Target, an NADH:ubiquinone oxidoreductase 30 kDa subunit domain-containing protein: MKLRLLGKVYKKQGKAVFVKVKKKDFMKVMEKIHRKTQGRISAITGYDNGKNIELIYTFLLEKYILNVKIEINRKNPFIQSISSLFPAAEIYERENFEMLGVRFEGNKNLKKILLDKASPKTPLRKGGKI

Starting design, an 84-residue minibinder: MSKKNDLKAIREVLEALKLILGGKLNPEQARKAYKKIIEILKKFSKKQKKELLRLIGVDPSDDYADTLESVTIAIHKYLRRKRQ

In silico complex, binder last:
């Protein structure tokens, strides 16, 4: 798989390669990776860098670890769920929803989490600001 | 940063992680605790990152200990492991 066709390779660290992908290209990139990984994903890591929320999707490939970074808006943080392509992503998306308030469109389990969140009247974006 | 301050910052991260894992925080509190962890980690030396990873049982290799991105990836592995 030619990584520069996915996006900008910005870091190599040991066996890990980091590629920054534009949000508009996100699903095309995930579909390409899905064909190479047989639907496996290792992790989704998120943090607020002060300007944006960064989401890092980690895939274990045969010879290297592929980390795909997407930056999303801090004020209205959401992105398409990839749980239809990578079933294990559902749990990782939940973790990032709980930690950062990022919404993953199409993740069925987030409906339950959203109902539970109604209790503390705090907007998700404000909770992610803290 | 002195050795005492280094250990204090590591302990603060560990305490915040324990609070998140304890399940007693509401969503707003959990996000505050996580934000605090990230702000502390931004100031960590490579040595502090390695020590934190060792204490939470994640491989403290340079693959994880070199950058904020890598340490944060390792912290998410730890949190996932403990929630399972």
């Amino acid at each position: 798989m030619k990584l520069r066709l996915l996006g900008k390779v910005y870091k190599k660290q040991g066996k890990a390669v980091f590629v920054k992908v534009k949000k508009k290209d996100f699903m095309k990139v995930m579909e390409k990776i899905h064909r190479k990984t047989q639907g496996r994903i290792s992790a989704i890591t998120g943090y607020d860098n002060g300007k944006n929320i960064e989401l890092i999707y980690t895939f274990l490939l045969e010879k290297y670890i592929l980390n795909v970074k997407i930056e999303i808006n801090r004020k209205n943080p959401f992105i398409q769920s990839i749980s239809s392509l990578f079933p294990a992503a559902e749990i990782y998306e939940r973790e990032n929803f709980e930690m950062l308030g990022v919404r993953f469109e199409g993740n069925k389990n987030l409906k339950k989490i959203l109902l539970d969140k109604a209790s503390p009247k705090t907007p998700l974006r404000k909770g992610g600001k803290i | 940063m002195s050795k005492k301050n280094d250990l204090k910052a590591i302990r603060e991260v560990l305490e915040a992680l324990k609070l998140i894992l304890g399940g007693k925080l509401n969503p707003e509190q959990a996000r505050k605790a996580y934000k605090k962890i990230i702000e502390i980690l931004k100031k960590f030396s490579k040595k502090q990152k390695k020590e934190l990873l060792r204490l939470i049982g994640v491989d403290p290799s340079d693959d994880y200990a070199d950058t904020l991105e890598s340490v944060t990836i390792a912290i998410h592995k730890y949190l996932r492991r403990k929630r399972q």

The site spans a sheet, including target Tyr10, Lys11, Gln13, Phe18, Thr45, Tyr47 and Ile56, and a helical patch running from Tyr92 to Leu100. The binder meets it mainly with helices 2 and 4 and the loop before helix 4. All structures and effects on binding here are computed, not measured. Each variant is built from and compared with the incumbent, the best design so far.

Problem. Binder Arg31, in helix 2, hydrogen-bonds to the backbone of target Phe97 and Glu98 and rests on Met99 and Leu100. In helix 4, His76 touches target Thr45, and Arg80 touches Tyr92 and Glu95. What does Arg31Pro+His76Asn+Arg80Lys do?

Solution. It is predicted to weaken binding greatly, leaving no reliable pose. Proline cannot supply arginine's hydrogen bonds and can disrupt a helix, making it a plausible but unproven culprit.

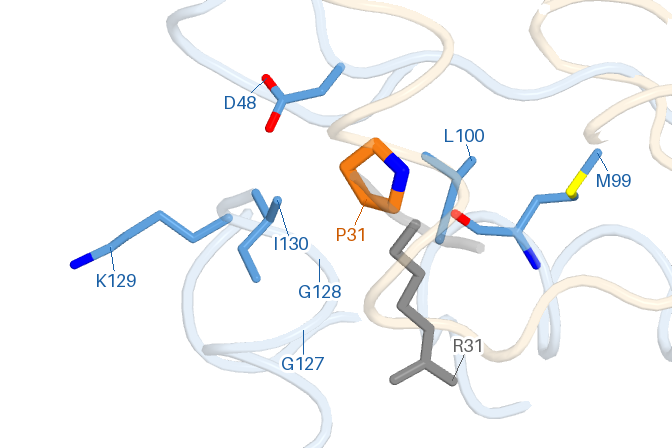
Arg31Pro overlaid on the starting pose near target Met99 and Leu100, with the old side chain gray, the new one orange and target residues blue. These views use one predicted model apiece and draw its polar contacts as dashes; the text follows the consensus of the predictions, so the two can differ.

Problem. Binder Glu28, in helix 2, has no steady target contact, while His76 lies against target Thr45. How does Glu28Asp+His76Asn fare?

Solution. The pair is computed to be strongly favorable and becomes the incumbent. Asp28 still makes no steady contact, and Asn76 still touches Thr45. Elsewhere, binder Lys42 gains a hydrogen bond to the target's Asp48 backbone, while binder Glu69 loses contact with target Tyr47 and binder Arg83 loses its salt bridge to target Glu98. The smaller asparagine may let the helix settle better, but these contacts do not clearly explain the gain.

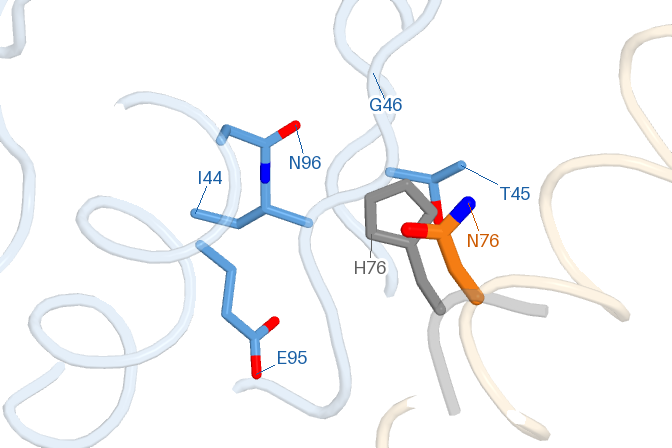
His76Asn beside target Ile44, Thr45 and Gly46.

Problem. Binder Ile38 (helix 2) and Leu68 (helix 4) both pack against target Tyr47, and Lys42 bonds to the Asp48 backbone and touches Asn49. What follows from Ile38Phe+Lys42Leu+Leu68Ser?

Solution. The variant is computed to be highly unfavorable, with no dependable placement. Phenylalanine may crowd Tyr47, serine offers its ring little nonpolar surface, and leucine's side chain cannot hydrogen-bond. Any of these could matter.

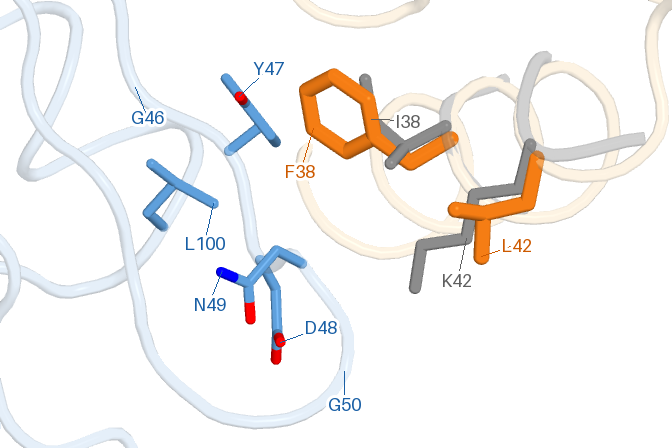
Lys42Leu and Ile38Phe overlaid on the incumbent's pose near target Tyr47, Asp48 and Asn49.

Problem. Binder Glu69, in helix 4, hydrogen-bonds to target Tyr10, packs against Tyr10, Phe18 and Ile56, and forms salt bridges with target Lys11 and Lys69, though the like-charged Glu54 is close. Binder Asp66, in the loop, grazes target Gln13, and Lys42 holds the Asp48 backbone. What about Lys42Asn+Asp66His+Glu69Phe?

Solution. This is predicted to weaken binding sharply, and no clear pose emerges. A ring might seem suited to the aromatic neighbors, but it leaves the target lysines without their acidic partner. The shorter Asn42 may also fall short of Asp48.

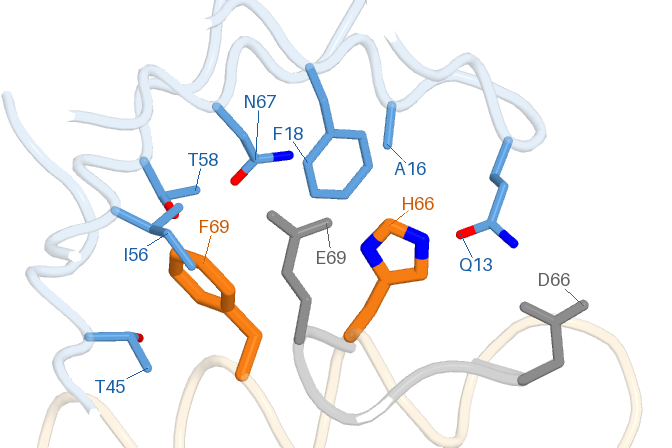
Glu69Phe and Asp66His overlaid on the incumbent's pose near target Gln13, Phe18 and Ile56.

Problem. A helical turn beyond binder Glu69 and its salt bridges, Thr72 sits on target Thr45 and Tyr47. How does Glu69Leu+Thr72Ser compare?

Solution. It is computed to be very unfavorable, without a trustworthy pose. Leucine is close to glutamate in size but uncharged, and serine lacks threonine's methyl group, so both charge pairing and packing may suffer.

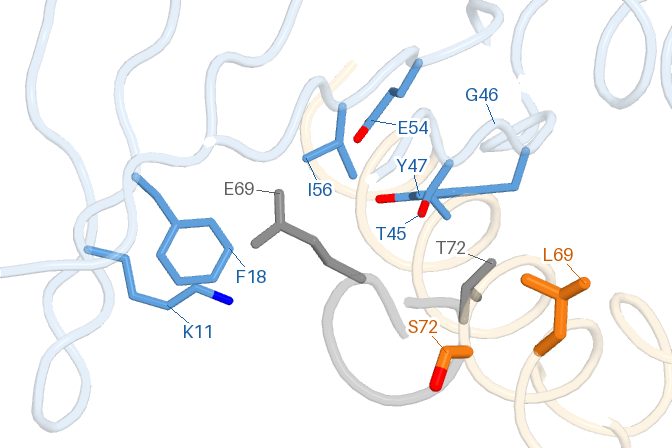
Glu69Leu and Thr72Ser overlaid on the incumbent's pose near target Lys11, Phe18, Thr45 and Tyr47.

Problem. In the binder's loop, Tyr64 leans on target Gln13 and Thr67 hydrogen-bonds to target Lys11, which also pairs with binder Glu69. What comes of Tyr64Phe+Thr67Ile+Glu69Asp?

Solution. The set is predicted to weaken binding severely, and its placement is uncertain. Aspartate keeps the charge but may lack the reach. Ile67 also removes a hydroxyl partner of Lys11, so length alone cannot be blamed.

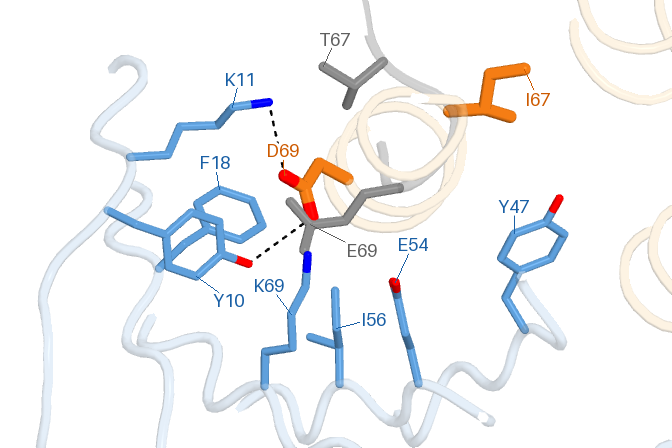
Glu69Asp and Thr67Ile near target Tyr10, Lys11 and Lys69.

Problem. Binder Leu68 covers target Tyr47, and its neighbor Glu69 engages target Tyr10, Lys11 and Lys69. What is the effect of Leu68Asn+Glu69Phe?

Solution. The effect is computed to be strongly unfavorable, with no convincing pose. The pair probably inverts the chemistry this surface suits, putting a polar amide against an aromatic ring and a nonpolar ring among charges.

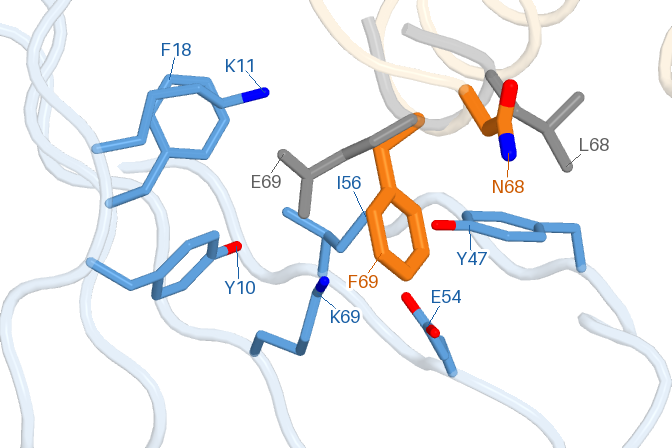
Glu69Phe and Leu68Asn overlaid on the incumbent's pose near target Lys11, Tyr47 and Lys69.

Problem. Binder Arg31 and Lys42 hydrogen-bond to the target backbone, at Phe97 and Glu98 and at Asp48 respectively. Binder Arg80 now forms a salt bridge with target Glu95 while touching Tyr92. What does Arg31Ile+Lys42Asn+Arg80Asn do?

Solution. It is predicted to weaken binding greatly and yields no reliable complex. Each substitution shortens a long, positive side chain and removes its charge, plausibly losing polar links across the site.

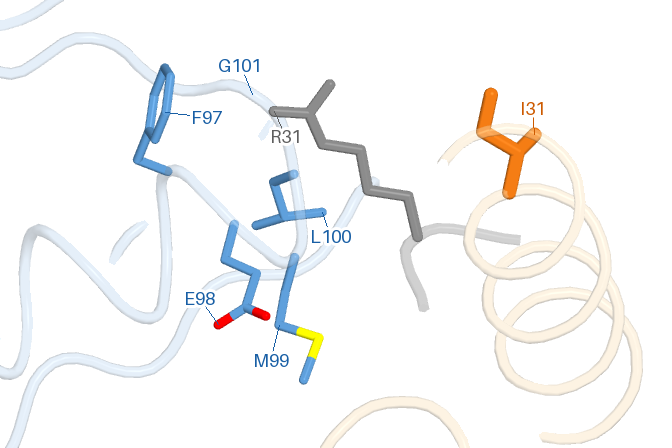
Arg31Ile overlaid on the incumbent's pose near target Phe97, Glu98 and Met99.

Problem. Binder Arg31 bonds to the backbone at target Phe97 and Glu98, binder Glu69 pairs with the target lysines, and Arg83, late in helix 4, only brushes target Met99. How does Arg31Glu+Glu69Ser+Arg83Glu fare?

Solution. It too is computed to be highly unfavorable, with the pose unresolved. Glutamate cannot donate hydrogen bonds to backbone carbonyls and may be repelled by target Glu98, while serine cannot form salt bridges.

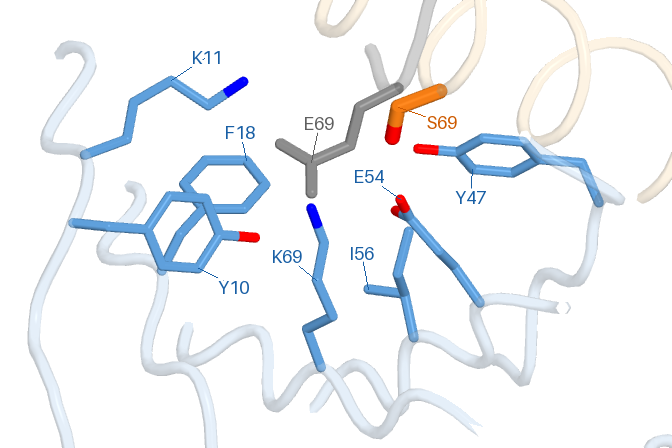
Glu69Ser overlaid on the incumbent's pose near target Tyr10, Lys11 and Lys69.

Problem. Binder Tyr64 touches target Gln13, Glu69 bonds to Tyr10 and the lysines, and Arg80 pairs with Glu95. What happens with Tyr64Asn+Glu69Tyr+Arg80Phe?

Solution. The variant is predicted to weaken binding by a wide margin and finds no secure pose. Tyrosine can hydrogen-bond, but neither new ring carries a charge, so salt bridges are presumably lost at both ends of helix 4.

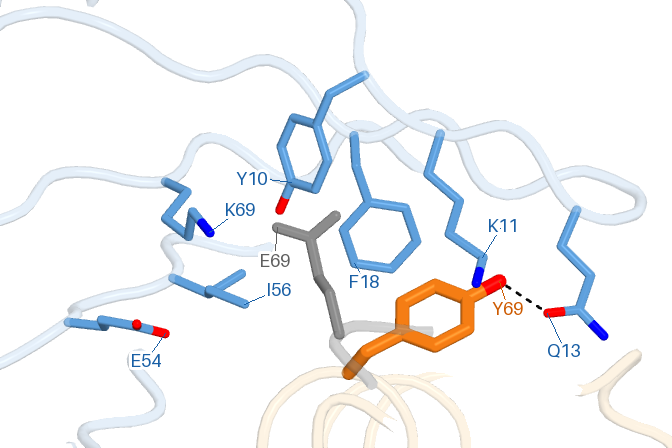
Glu69Tyr near target Tyr10, Lys11, Phe18 and Lys69.

Problem. Binder Asn26, in the loop before helix 2, has no steady target contact. Within that helix, Pro27 barely reaches target Glu98 and Ala30 barely reaches Met99. What follows from Asn26Ser+Pro27Met+Ala30Met?

Solution. The trio is predicted to strengthen binding and becomes the incumbent. Met27 packs against target Phe97 and Glu98, Met30 against Met99, and Ser26 has no steady contact. Binder Ile20 also regains a contact with target Met99 that it had at the start. The long, flexible methionines probably cover nonpolar surface that the short residues could not, though no substitution is tested alone.

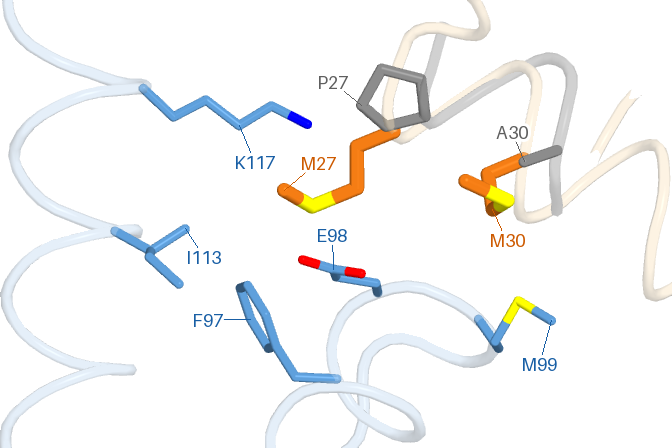
Pro27Met and Ala30Met beside target Phe97, Glu98 and Met99.

Problem. In binder helix 4, Ser70 hydrogen-bonds to target Lys11, Asn76 touches Thr45, and Lys82 has no steady partner. How does Ser70Ile+Asn76Gln+Lys82Met compare?

Solution. It is computed to be very unfavorable, and no dependable pose remains. Isoleucine removes the hydroxyl that engages Lys11, and the longer glutamine may fit less well against Thr45.

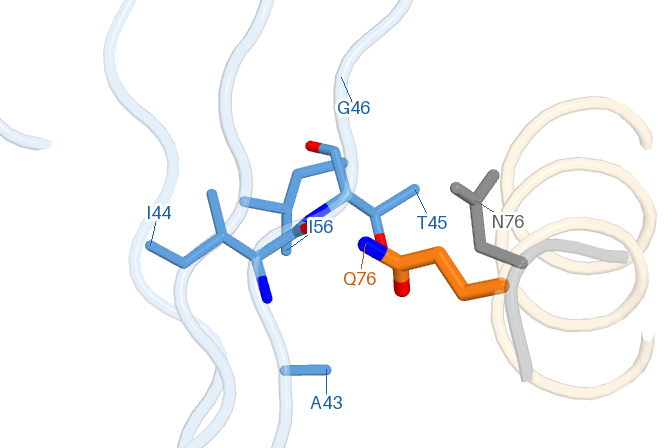
Asn76Gln overlaid on the incumbent's pose near target Ile44, Thr45 and Gly46.

Problem. Binder Lys8, in helix 1, makes no steady target contact, whereas Ser70 bonds to target Lys11. What about Lys8Glu+Ser70Ile?

Solution. The pair is predicted to weaken binding sharply, again with an uncertain pose. Suspicion falls on Ile70, the substitution at the interface, although the charge reversal could act indirectly.

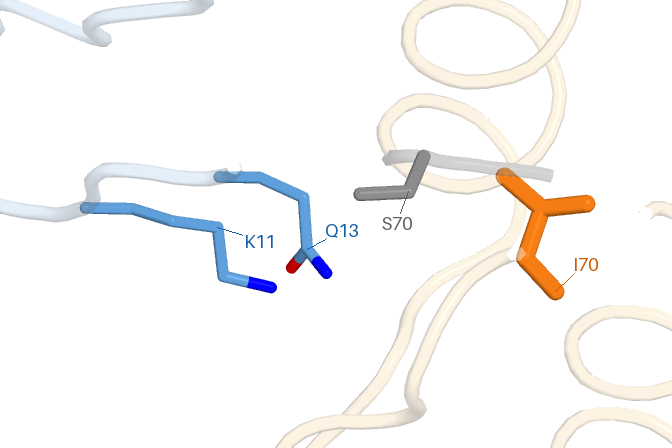
Ser70Ile near target Lys11 and Gln13.

Problem. Binder Asn5 (helix 1) has no steady target contact, nor does Tyr64 in this incumbent, and Ser70 bonds to target Lys11. What does Asn5Thr+Tyr64Glu+Ser70Ile do?

Solution. It is computed to be strongly unfavorable, with no clear placement. Ser70Ile has now met the same outcome with different companions, suggesting that a bulky nonpolar group is poorly suited beside Lys11.

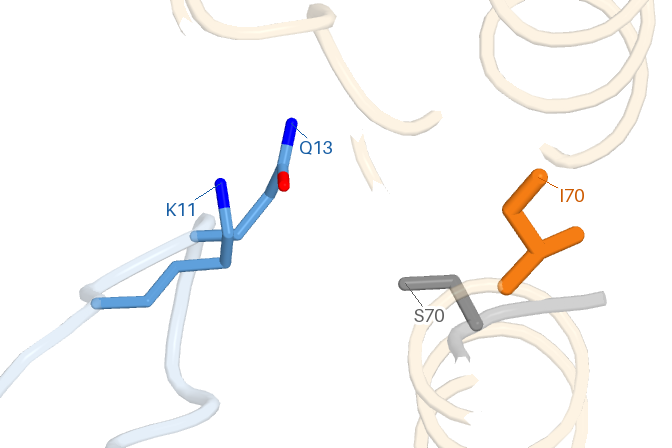
Ser70Ile with target Lys11 and Gln13 alongside.

Problem. Binder Ile20, in helix 1, packs against target Met99. In helix 4, Ile73 contacts target Phe18, Thr45 and Ile56, and Arg83 skims Glu95, Glu98 and Met99. How does Ile20Leu+Ile73Val+Arg83Phe fare?

Solution. It is predicted to weaken binding greatly. Leu20 still touches Met99, but Val73 retains only Thr45, Phe83 has no steady contact, and binder Met30 loses target Met99. Valine, one carbon shorter, apparently cannot reach Phe18 and Ile56, though the other substitutions may share the cost.

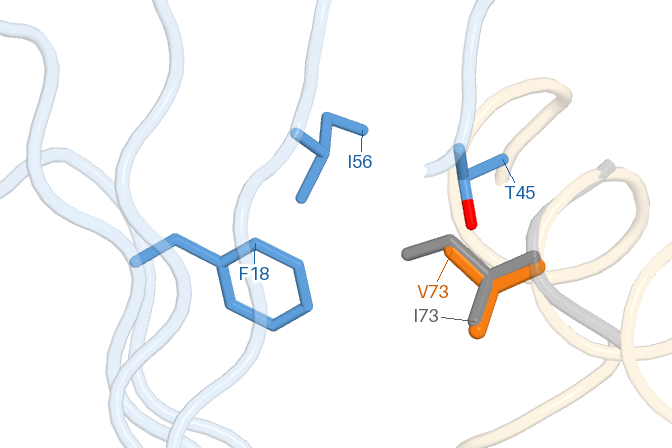
Ile73Val beside target Phe18, Thr45 and Ile56.

Problem. Binder Tyr34, in helix 2, hydrogen-bonds to the target's Gly46 backbone and packs against Met99 and Leu100, while Ile20 also touches Met99. What comes of Ile20Val+Tyr34His?

Solution. The result is computed to be highly unfavorable, without a reliable pose. Histidine probably cannot reach as far as the tyrosine hydroxyl, and both substitutions shrink the nonpolar cover over Met99.

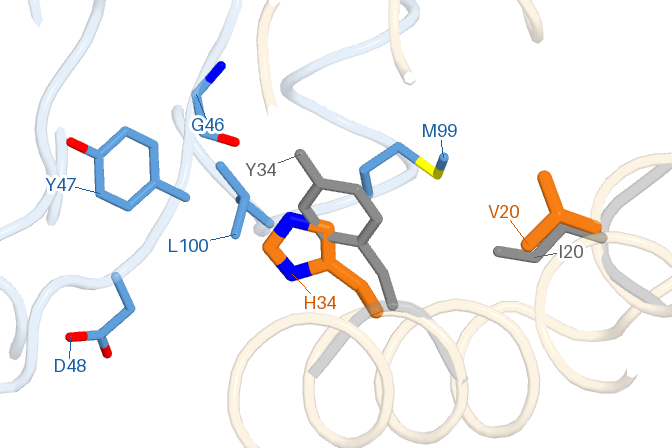
Tyr34His and Ile20Val overlaid on the incumbent's pose near target Gly46, Met99 and Leu100.

The best design overall carries Asn26Ser+Pro27Met+Glu28Asp+Ala30Met+His76Asn. It has a confidently modelled interface and is predicted to bind much more strongly than the start.

Final design: MSKKNDLKAIREVLEALKLILGGKLSMDQMRKAYKKIIEILKKFSKKQKKELLRLIGVDPSDDYADTLESVTIAINKYLRRKRQ

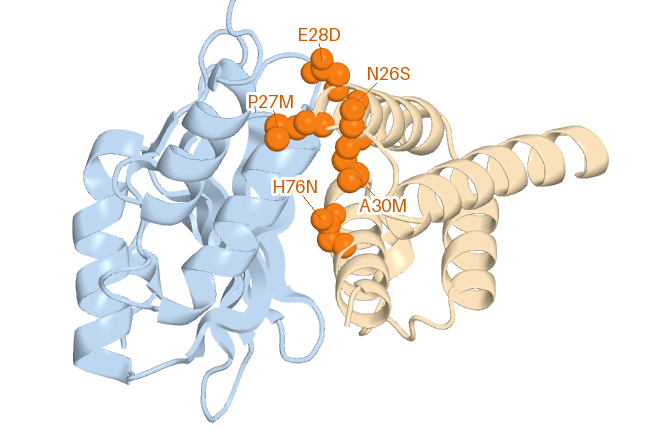
The final complex, with the target pale blue, the binder pale orange and side chains that differ from the start as orange spheres.

What does this target want? Since substitutions came in groups, each preference is an inference. Over the target's Phe97 to Leu100 patch, the predictions favor ample nonpolar cover from binder Ile20, Met27, Met30 and Tyr34. On the sheet, they favor aliphatic side chains at binder positions 38 and 68 against target Tyr47, threonine at 72, a full-length isoleucine at 73 against Phe18 and Ile56, and a compact asparagine at 76 beside Thr45.

They also favor polar groups with the reach to meet their partners: binder Arg31, Tyr34 and Lys42 for the target backbone, Arg80 for target Glu95, and Glu69 for target Tyr10, Lys11 and Lys69, supported by hydroxyls at binder positions 67 and 70. They argue against replacing binder Glu69 or Arg31, placing nonpolar bulk beside target Lys11, or trimming the side chains that pack against Phe18, Tyr47 and Met99.